# Substitutions at the interface of a nanobody and a DUF4332 protein

The target was a DUF4332 domain-containing protein from Cyanobacteriota.

Target sequence: MASCNWAIADLPGLSEEHQKLLNANDIRTTHQLLLATQSPKAKHDLAAKLQIHPQYVSKWIALADLARLKSVGVEYCGLILHCGIASVPQLAQTPFNRLHQSIVKLHVANMRRRDLAPSVGIVKQWVAEAKNLA

Starting nanobody (VHH), numbered sequentially along the chain: EVQLVESGGGLVQPGGSLRLSCAASGFKFFRFSLSWVRQAPGKGLEWVATIRGPGDSTDYVDSVKGRFTISRDNAKKSLYLQMNSLRAEDTAVYYCAKIDYGPSFKFYRGQGTLVTVSS

Modelled complex:
């Protein structure tokens, strides 16, 4: 399964300033970000080079990795991260019913509604795709 | 800024049809799922249907399956709801809606369009 590649600008919560910093360092796509940060040292070095807190880089990597899944993309990578899942391998190991329960709780907590949450079938698809890509 | 503008509501007899439209701007339309939600008089919001960005996947609340069809035209940045075999319980204000899952969740909807199904 080919993984999806997105413009950095498409990731949720990436400020215009951070987008410019990444672009200035030849990181314009999620694939390029992941290639540039394949080790803990590489993550640290990028954060230092950009003069930003390493937690920003960690969040961007998690979003970029999750967004590789077609059924997740840039639309749902942020939701999955809010559930405490920061990578495709971690998603692949997550029981889909447990993940769905967390998603519903987040929608109740943040929007006072459960009926806007992605269905259990969609969440099952996320986990299945993660297993295939991982 | 995200803007969603609904239209096409009106008064219709039971068994009739209406087609709702939603004009969208302020975001990369084709990349996001969009939904129709509705609010009947004195009730909370009810989710009706969702269509994914490419238009390749749809989902509906059970009460409208087989009667309503959600569609989108990515070139026109427009979302549609074809409502057939309308019933009195479909009477509601219909909103086109988008959820953004950034650092905080943001729910966007327009002002809505009123659909009244009555004899």
């Amino acid at each position: 399964m080919a993984s999806c590649n997105w413009a950095i600008a498409d990731l949720p919560g990436l400020s215009e300033e951070h987008q410019k910093l990444l672009n200035a360092n030849d990181i314009r796509t999620t694939h390029q970000l992941l290639l540039a940060t394949q080790s803990p040292k590489a993550k640290h070095d990028l954060a230092a080079k950009l003069q930003i807190h390493p937690q920003y880089v960690s969040k961007w990597i998690a979003l970029a990795d999750l967004a590789r899944l077609k059924s997740v993309g840039v639309e749902y990578c942020g939701l999955i991260l809010h559930c405490g899942i920061a990578s495709v391998p971690q998603l692949a190991q997550t029981p889909f019913n447990r993940l769905h329960q967390s998603i519903v709780k987040l929608h109740v907590a943040n929007m006072r509604r459960r009926d806007l949450a992605p269905s259990v079938g969609i969440v099952k698809q996320w986990v299945a795709e993660a297993k295939n890509l991982a | 800024e995200v803007q969603l503008v609904e239209s096409g509501g009106g008064l219709v007899q039971p068994g009739g049809s209406l087609r709702l439209s939603c004009a969208a701007s302020g975001f990369k339309f084709f990349r996001f799922s969009l939904s129709w939600v509705r609010q009947a008089p004195g009730k909370g919001l009810e989710w009706v249907a969702t269509i994914r960005g490419p238009g390749d996947s749809t989902d509906y609340v059970d009460s409208v399956k087989g009667r309503f069809t959600i569609s989108r035209d990515n070139a026109k940045k427009s979302l549609y709801l074809q409502m057939n075999s309308l019933r009195a319980e479909d009477t509601a204000v219909y909103y086109c809606a988008k959820i953004d899952y950034g650092p905080s969740f943001k729910f966007y909807r327009g002002q809505g369009t009123l659909v009244t199904v009555s004899s």

All structures and outcomes described here were predicted computationally, and real binding may differ.

## The CDR3 loop

The F105T substitution in the binder's CDR3 was predicted to be damaging relative to the starting design, which remained the parent. The phenylalanine had rested against target residues L79, H82, L106, N110 and M111, whereas threonine reached only M111. Binder Y101 also lost its contact with target G78. A small polar side chain probably could not fill this largely hydrophobic site.

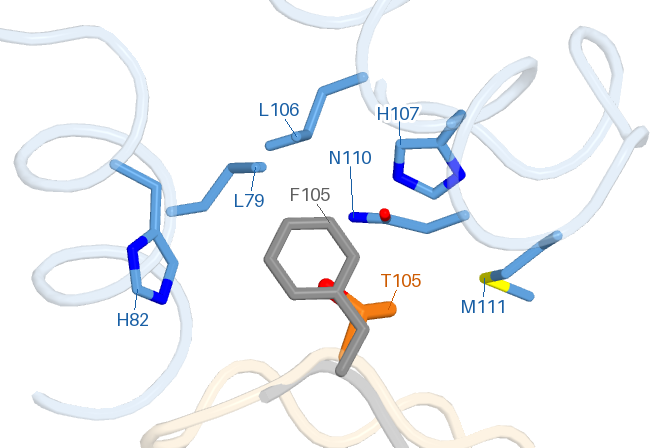
The F105T site, with the old side chain in gray, the new one in orange, and target residues including L79, H82, L106 and M111 in blue. The close-ups each come from a single predicted structure, whose polar contacts are dashed; the text goes by what most predictions agree on, which may be fewer bonds.

P103G was tolerated, ranking about level with the parent, and was not retained. Proline's contact with target G13 gave way to a hydrogen bond from the glycine backbone to target H82. Another backbone bond to H82 shifted from binder G102 to Y101, and binder R52 gained a salt bridge with target E75. The loop appeared able to rearrange its contacts at little cost.

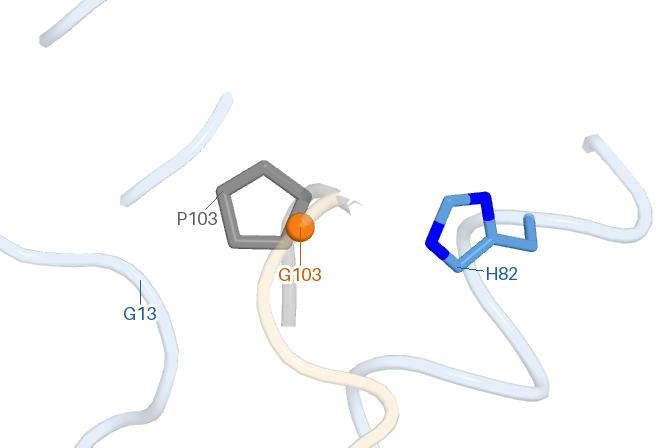
P103G beside target G13 and H82.

The Y101L variant ranked far lower than the parent. Tyrosine had lain against target Y76, G78, L79 and H107 and formed a hydrogen bond with H107. With leucine, the binder could not be placed reliably on the target, leaving no new contacts to interpret. Hydrophobicity alone seemed insufficient at this position.

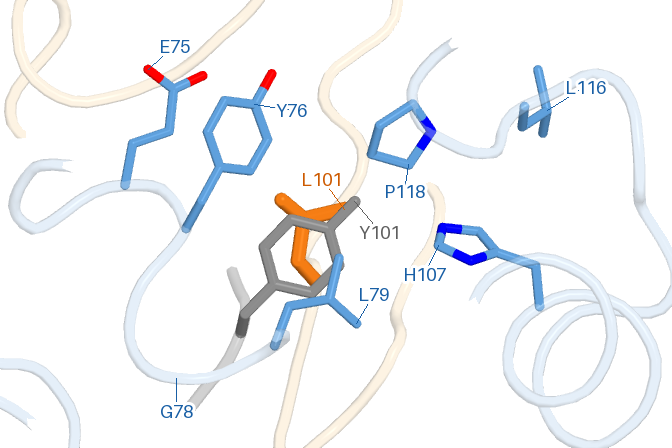
Y101L among target residues including Y76, G78, L79 and H107.

Lysine at the same position, Y101K, was predicted to be severely damaging. Of the tyrosine's target partners, only Y76 remained. Neighbouring binder residues changed partners too, with the G102 backbone bonding to target L79 instead of H82, and P103 moving from target G13 to H82. A flexible, charged chain was probably a poor match for a site that had held an aromatic ring.

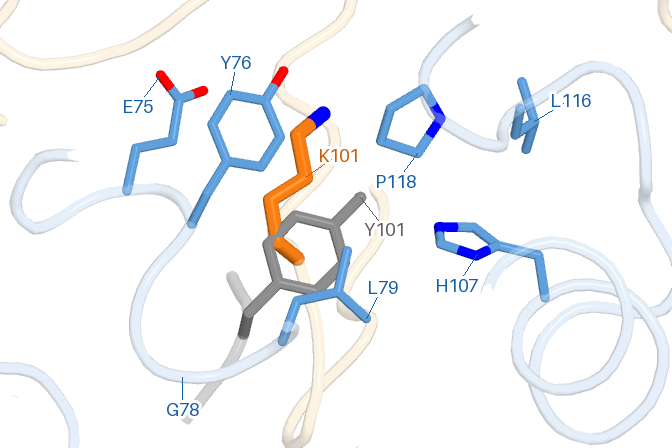
Y101K with target residues including E75, Y76, L79 and H107.

P103E left the ranking essentially unchanged and was not carried forward. Glutamate exchanged the contact with target G13 for a salt bridge to target K59, while binder R52 and G53 gained interactions with target E75. These additions brought no net benefit, perhaps because charged groups give up favourable interactions with water when they pair.

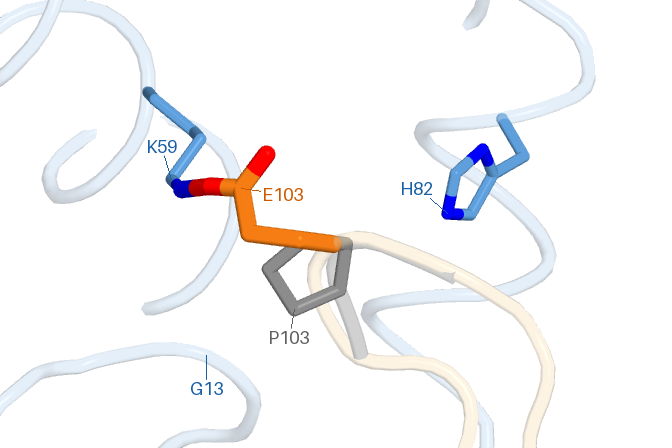
P103E near target G13, K59 and H82.

With F105N, the design fell far below the parent. No dependable arrangement of the complex emerged, so the asparagine's contacts were unknown. Together with F105T, this suggested that the target surface around L79, L106 and M111 needed a large nonpolar partner.

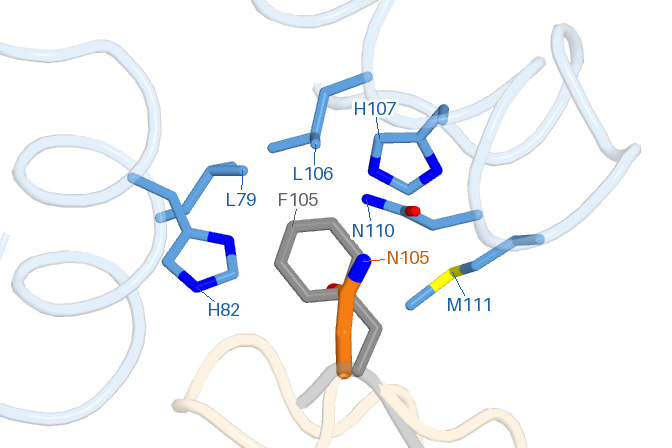
F105N with target residues including L79, L106, N110 and M111.

F107Y was predicted to be advantageous, and this variant became the parent. Tyrosine covered target M111 and L116 just as phenylalanine had. The gains lay in the binder's CDR2, where R52 formed a salt bridge and the G53 backbone a hydrogen bond, both with target E75. Because the same interactions had appeared in the neutral P103E variant, the contacts did not fully explain the improvement.

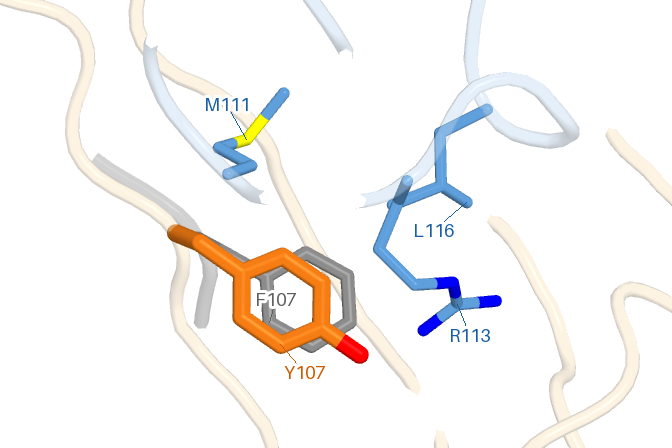
F107Y alongside target M111, R113 and L116.

Against this new parent, Y101M ranked far lower. The tyrosine had been seated against target Y76, G78, L79 and H107, but the methionine variant yielded only an uncertain model of the complex. Although long and adaptable, methionine offered neither a flat ring nor a hydroxyl, and either loss may have mattered.

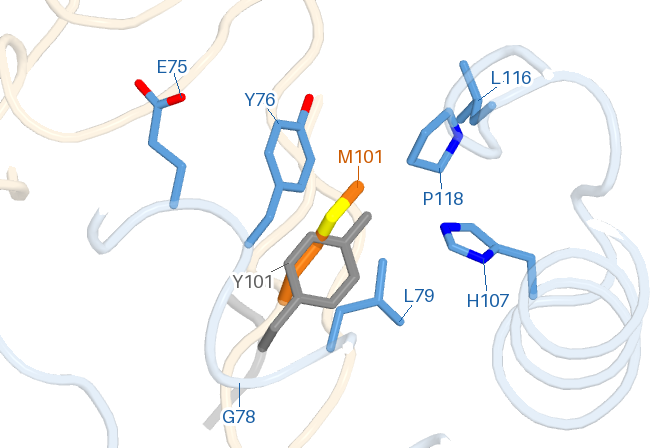
Y101M amid target residues including Y76, G78, L79 and H107.

The Y101H substitution was also predicted to be strongly damaging. Histidine kept the contacts with target Y76 and H107, including the hydrogen bond to the latter, and reached P118, but it lost G78 and L79. Contacts shifted elsewhere as well: binder D56 and D59 engaged target K70 and S119, respectively, while binder W47 left target L116. A ring and a bond to H107 were thus not enough, which pointed to a role for tyrosine's longer reach.

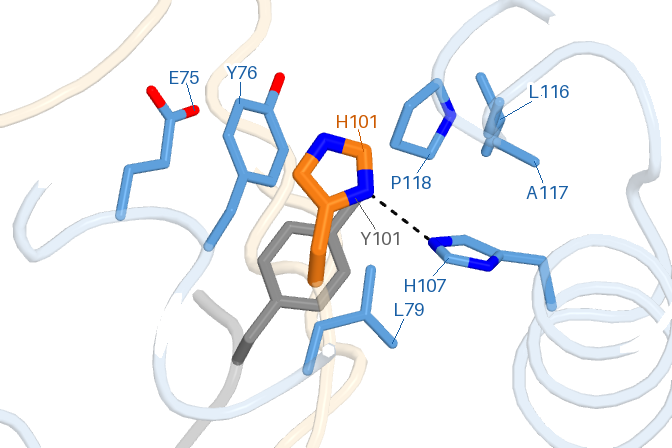
Y101H, with the old binder laid onto the new pose, near target residues including Y76, L79, H107 and P118.

## The CDR1 contacts

R31H, in CDR1, was tolerated without improving on the parent and was set aside. Arginine had touched target D10 and V74 and formed a salt bridge with D10. Histidine lost the salt bridge but kept both contacts and added target W6. Binder K28 and F32 gained packing against target D10 and E75, respectively, while binder R52 and G53 lost their bonds to E75. Gains and losses may have cancelled out.

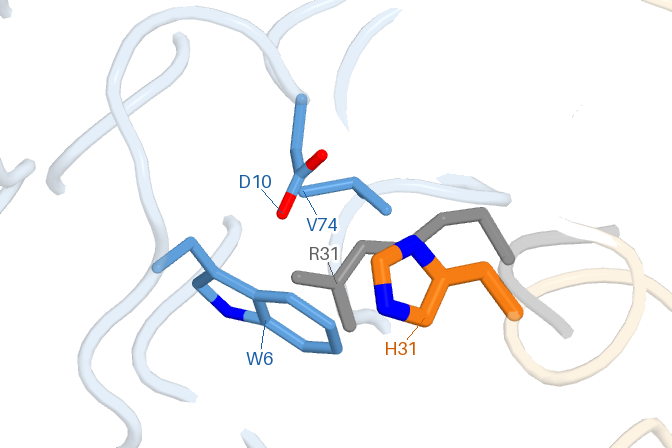
R31H next to target W6, D10 and V74.

R31Y ranked higher and joined F107Y in the parent. Like histidine, tyrosine contacted target W6, D10 and V74, with the same added packing by binder K28 and F32. However, it replaced the salt bridge to D10 with a hydrogen bond, and the CDR2 bonds to target E75 survived, although binder R52 lost interactions with target K70 and S71. The larger ring and the preserved polar contacts could each have given tyrosine its advantage over histidine.

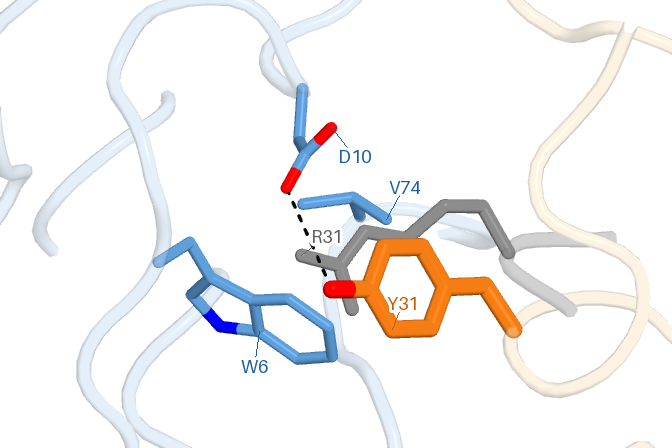
R31Y with target W6, D10 and V74.

The S35L variant ranked about the same as the parent and was not adopted. Serine and leucine alike only grazed target L116, and binder Y101 lost its contact with target G78. Position 35 seemed too marginal to the interface for the extra hydrophobic bulk to help.

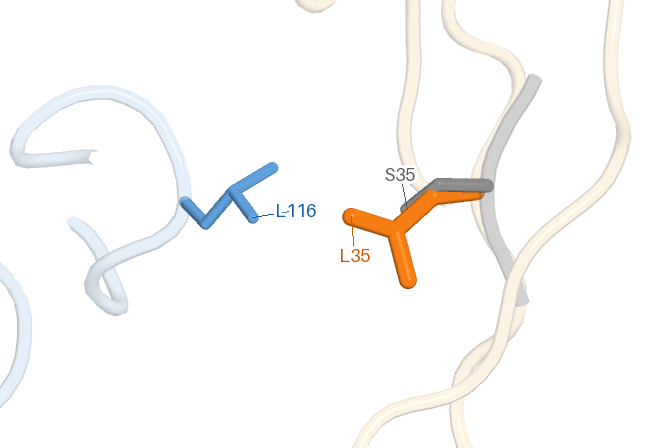
S35L near target L116.

Exchanging one basic residue for another, K28R, was predicted to be damaging, so lysine stayed. Both side chains lay against target D10 and formed a salt bridge with it. The contacts offered no explanation for the decline, but conserving the charge evidently did not guarantee an equivalent prediction.

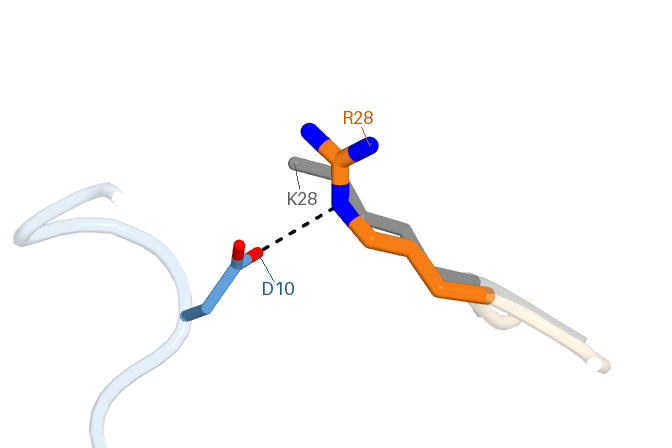
K28R beside target D10.

## The target surface around P118

Y101W, in CDR3, ranked far below the parent. Tryptophan retained contact with target Y76, L79 and H107 and extended to E75 and P118, but it lost G78 and the hydrogen bond to H107. Considered with the other replacements at this position, the result suggested that the site favoured tyrosine's particular combination of shape and hydroxyl placement over size or aromaticity as such.

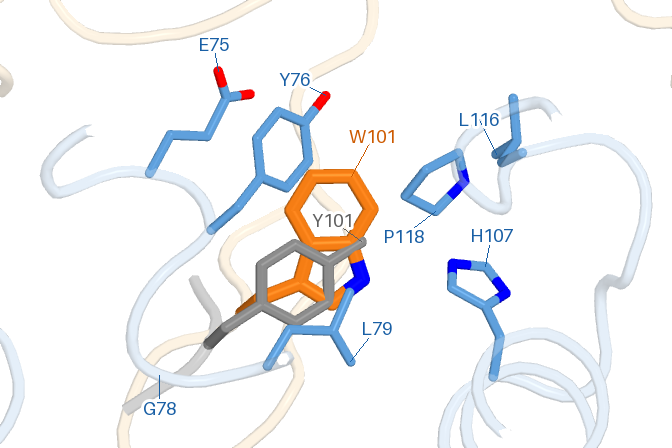
Y101W among target residues including E75, Y76, L79, H107 and P118.

In CDR2, R52Y was predicted to be advantageous and was kept. The parent's arginine had only brushed target K70 and S71, whereas tyrosine settled against target P118 and I122 and formed a hydrogen bond to the backbone of S119. Binder F32 and P54 gained contacts with target V74 and K70, respectively, although binder Y31 lost its interactions with D10 and V74. Engaging this additional nonpolar patch apparently outweighed those losses.

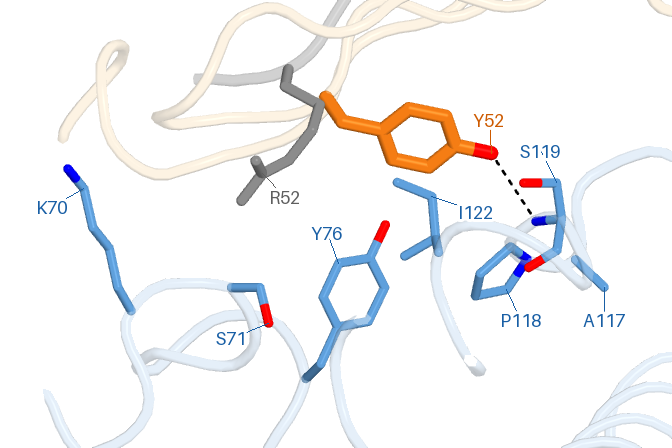
R52Y with target residues including K70, S71, P118, S119 and I122.

## The assembled interface

The best design combined R31Y, R52Y and F107Y. It ranked far higher than the starting nanobody, and its interface was predicted with confidence.

Final sequence: EVQLVESGGGLVQPGGSLRLSCAASGFKFFYFSLSWVRQAPGKGLEWVATIYGPGDSTDYVDSVKGRFTISRDNAKKSLYLQMNSLRAEDTAVYYCAKIDYGPSFKYYRGQGTLVTVSS

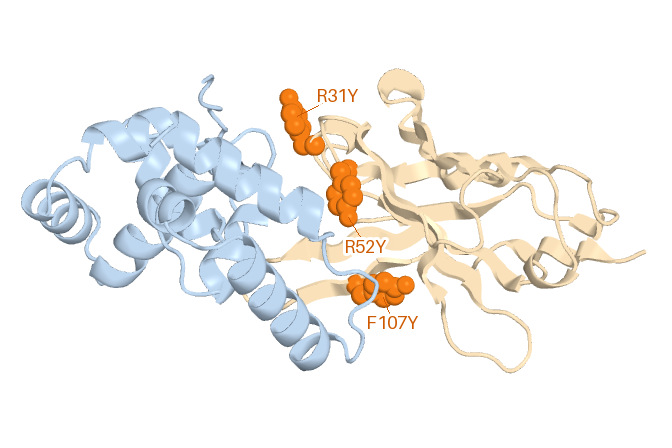
The final complex, with the target in pale blue, the binder in pale orange and the side chains introduced by R31Y, R52Y and F107Y as orange spheres.

The predictions favoured a binder anchored by aromatic residues in CDR3. Position 101 called for tyrosine, fitted against target Y76, G78 and L79 and hydrogen-bonded to H107. Position 105 was best served by phenylalanine, spanning the target surface from L79 to M111. Tyrosine was also preferred at position 107 over target M111 and L116, at position 52 against target P118 and I122, and at position 31 beside target W6. At position 28, lysine was the favoured partner for target D10.

Further modelled contacts, untested by substitution, linked binder F32 and S33 to target E75, binder I99 to target M111 and L116, and the framework residues L45 and W47 to the target loop from R113 to L116. Binder positions 35 and 103 accepted the changes tried without benefit. The predictions argued against replacing Y101, even with another aromatic residue, against small polar side chains at position 105, and against arginine at position 28.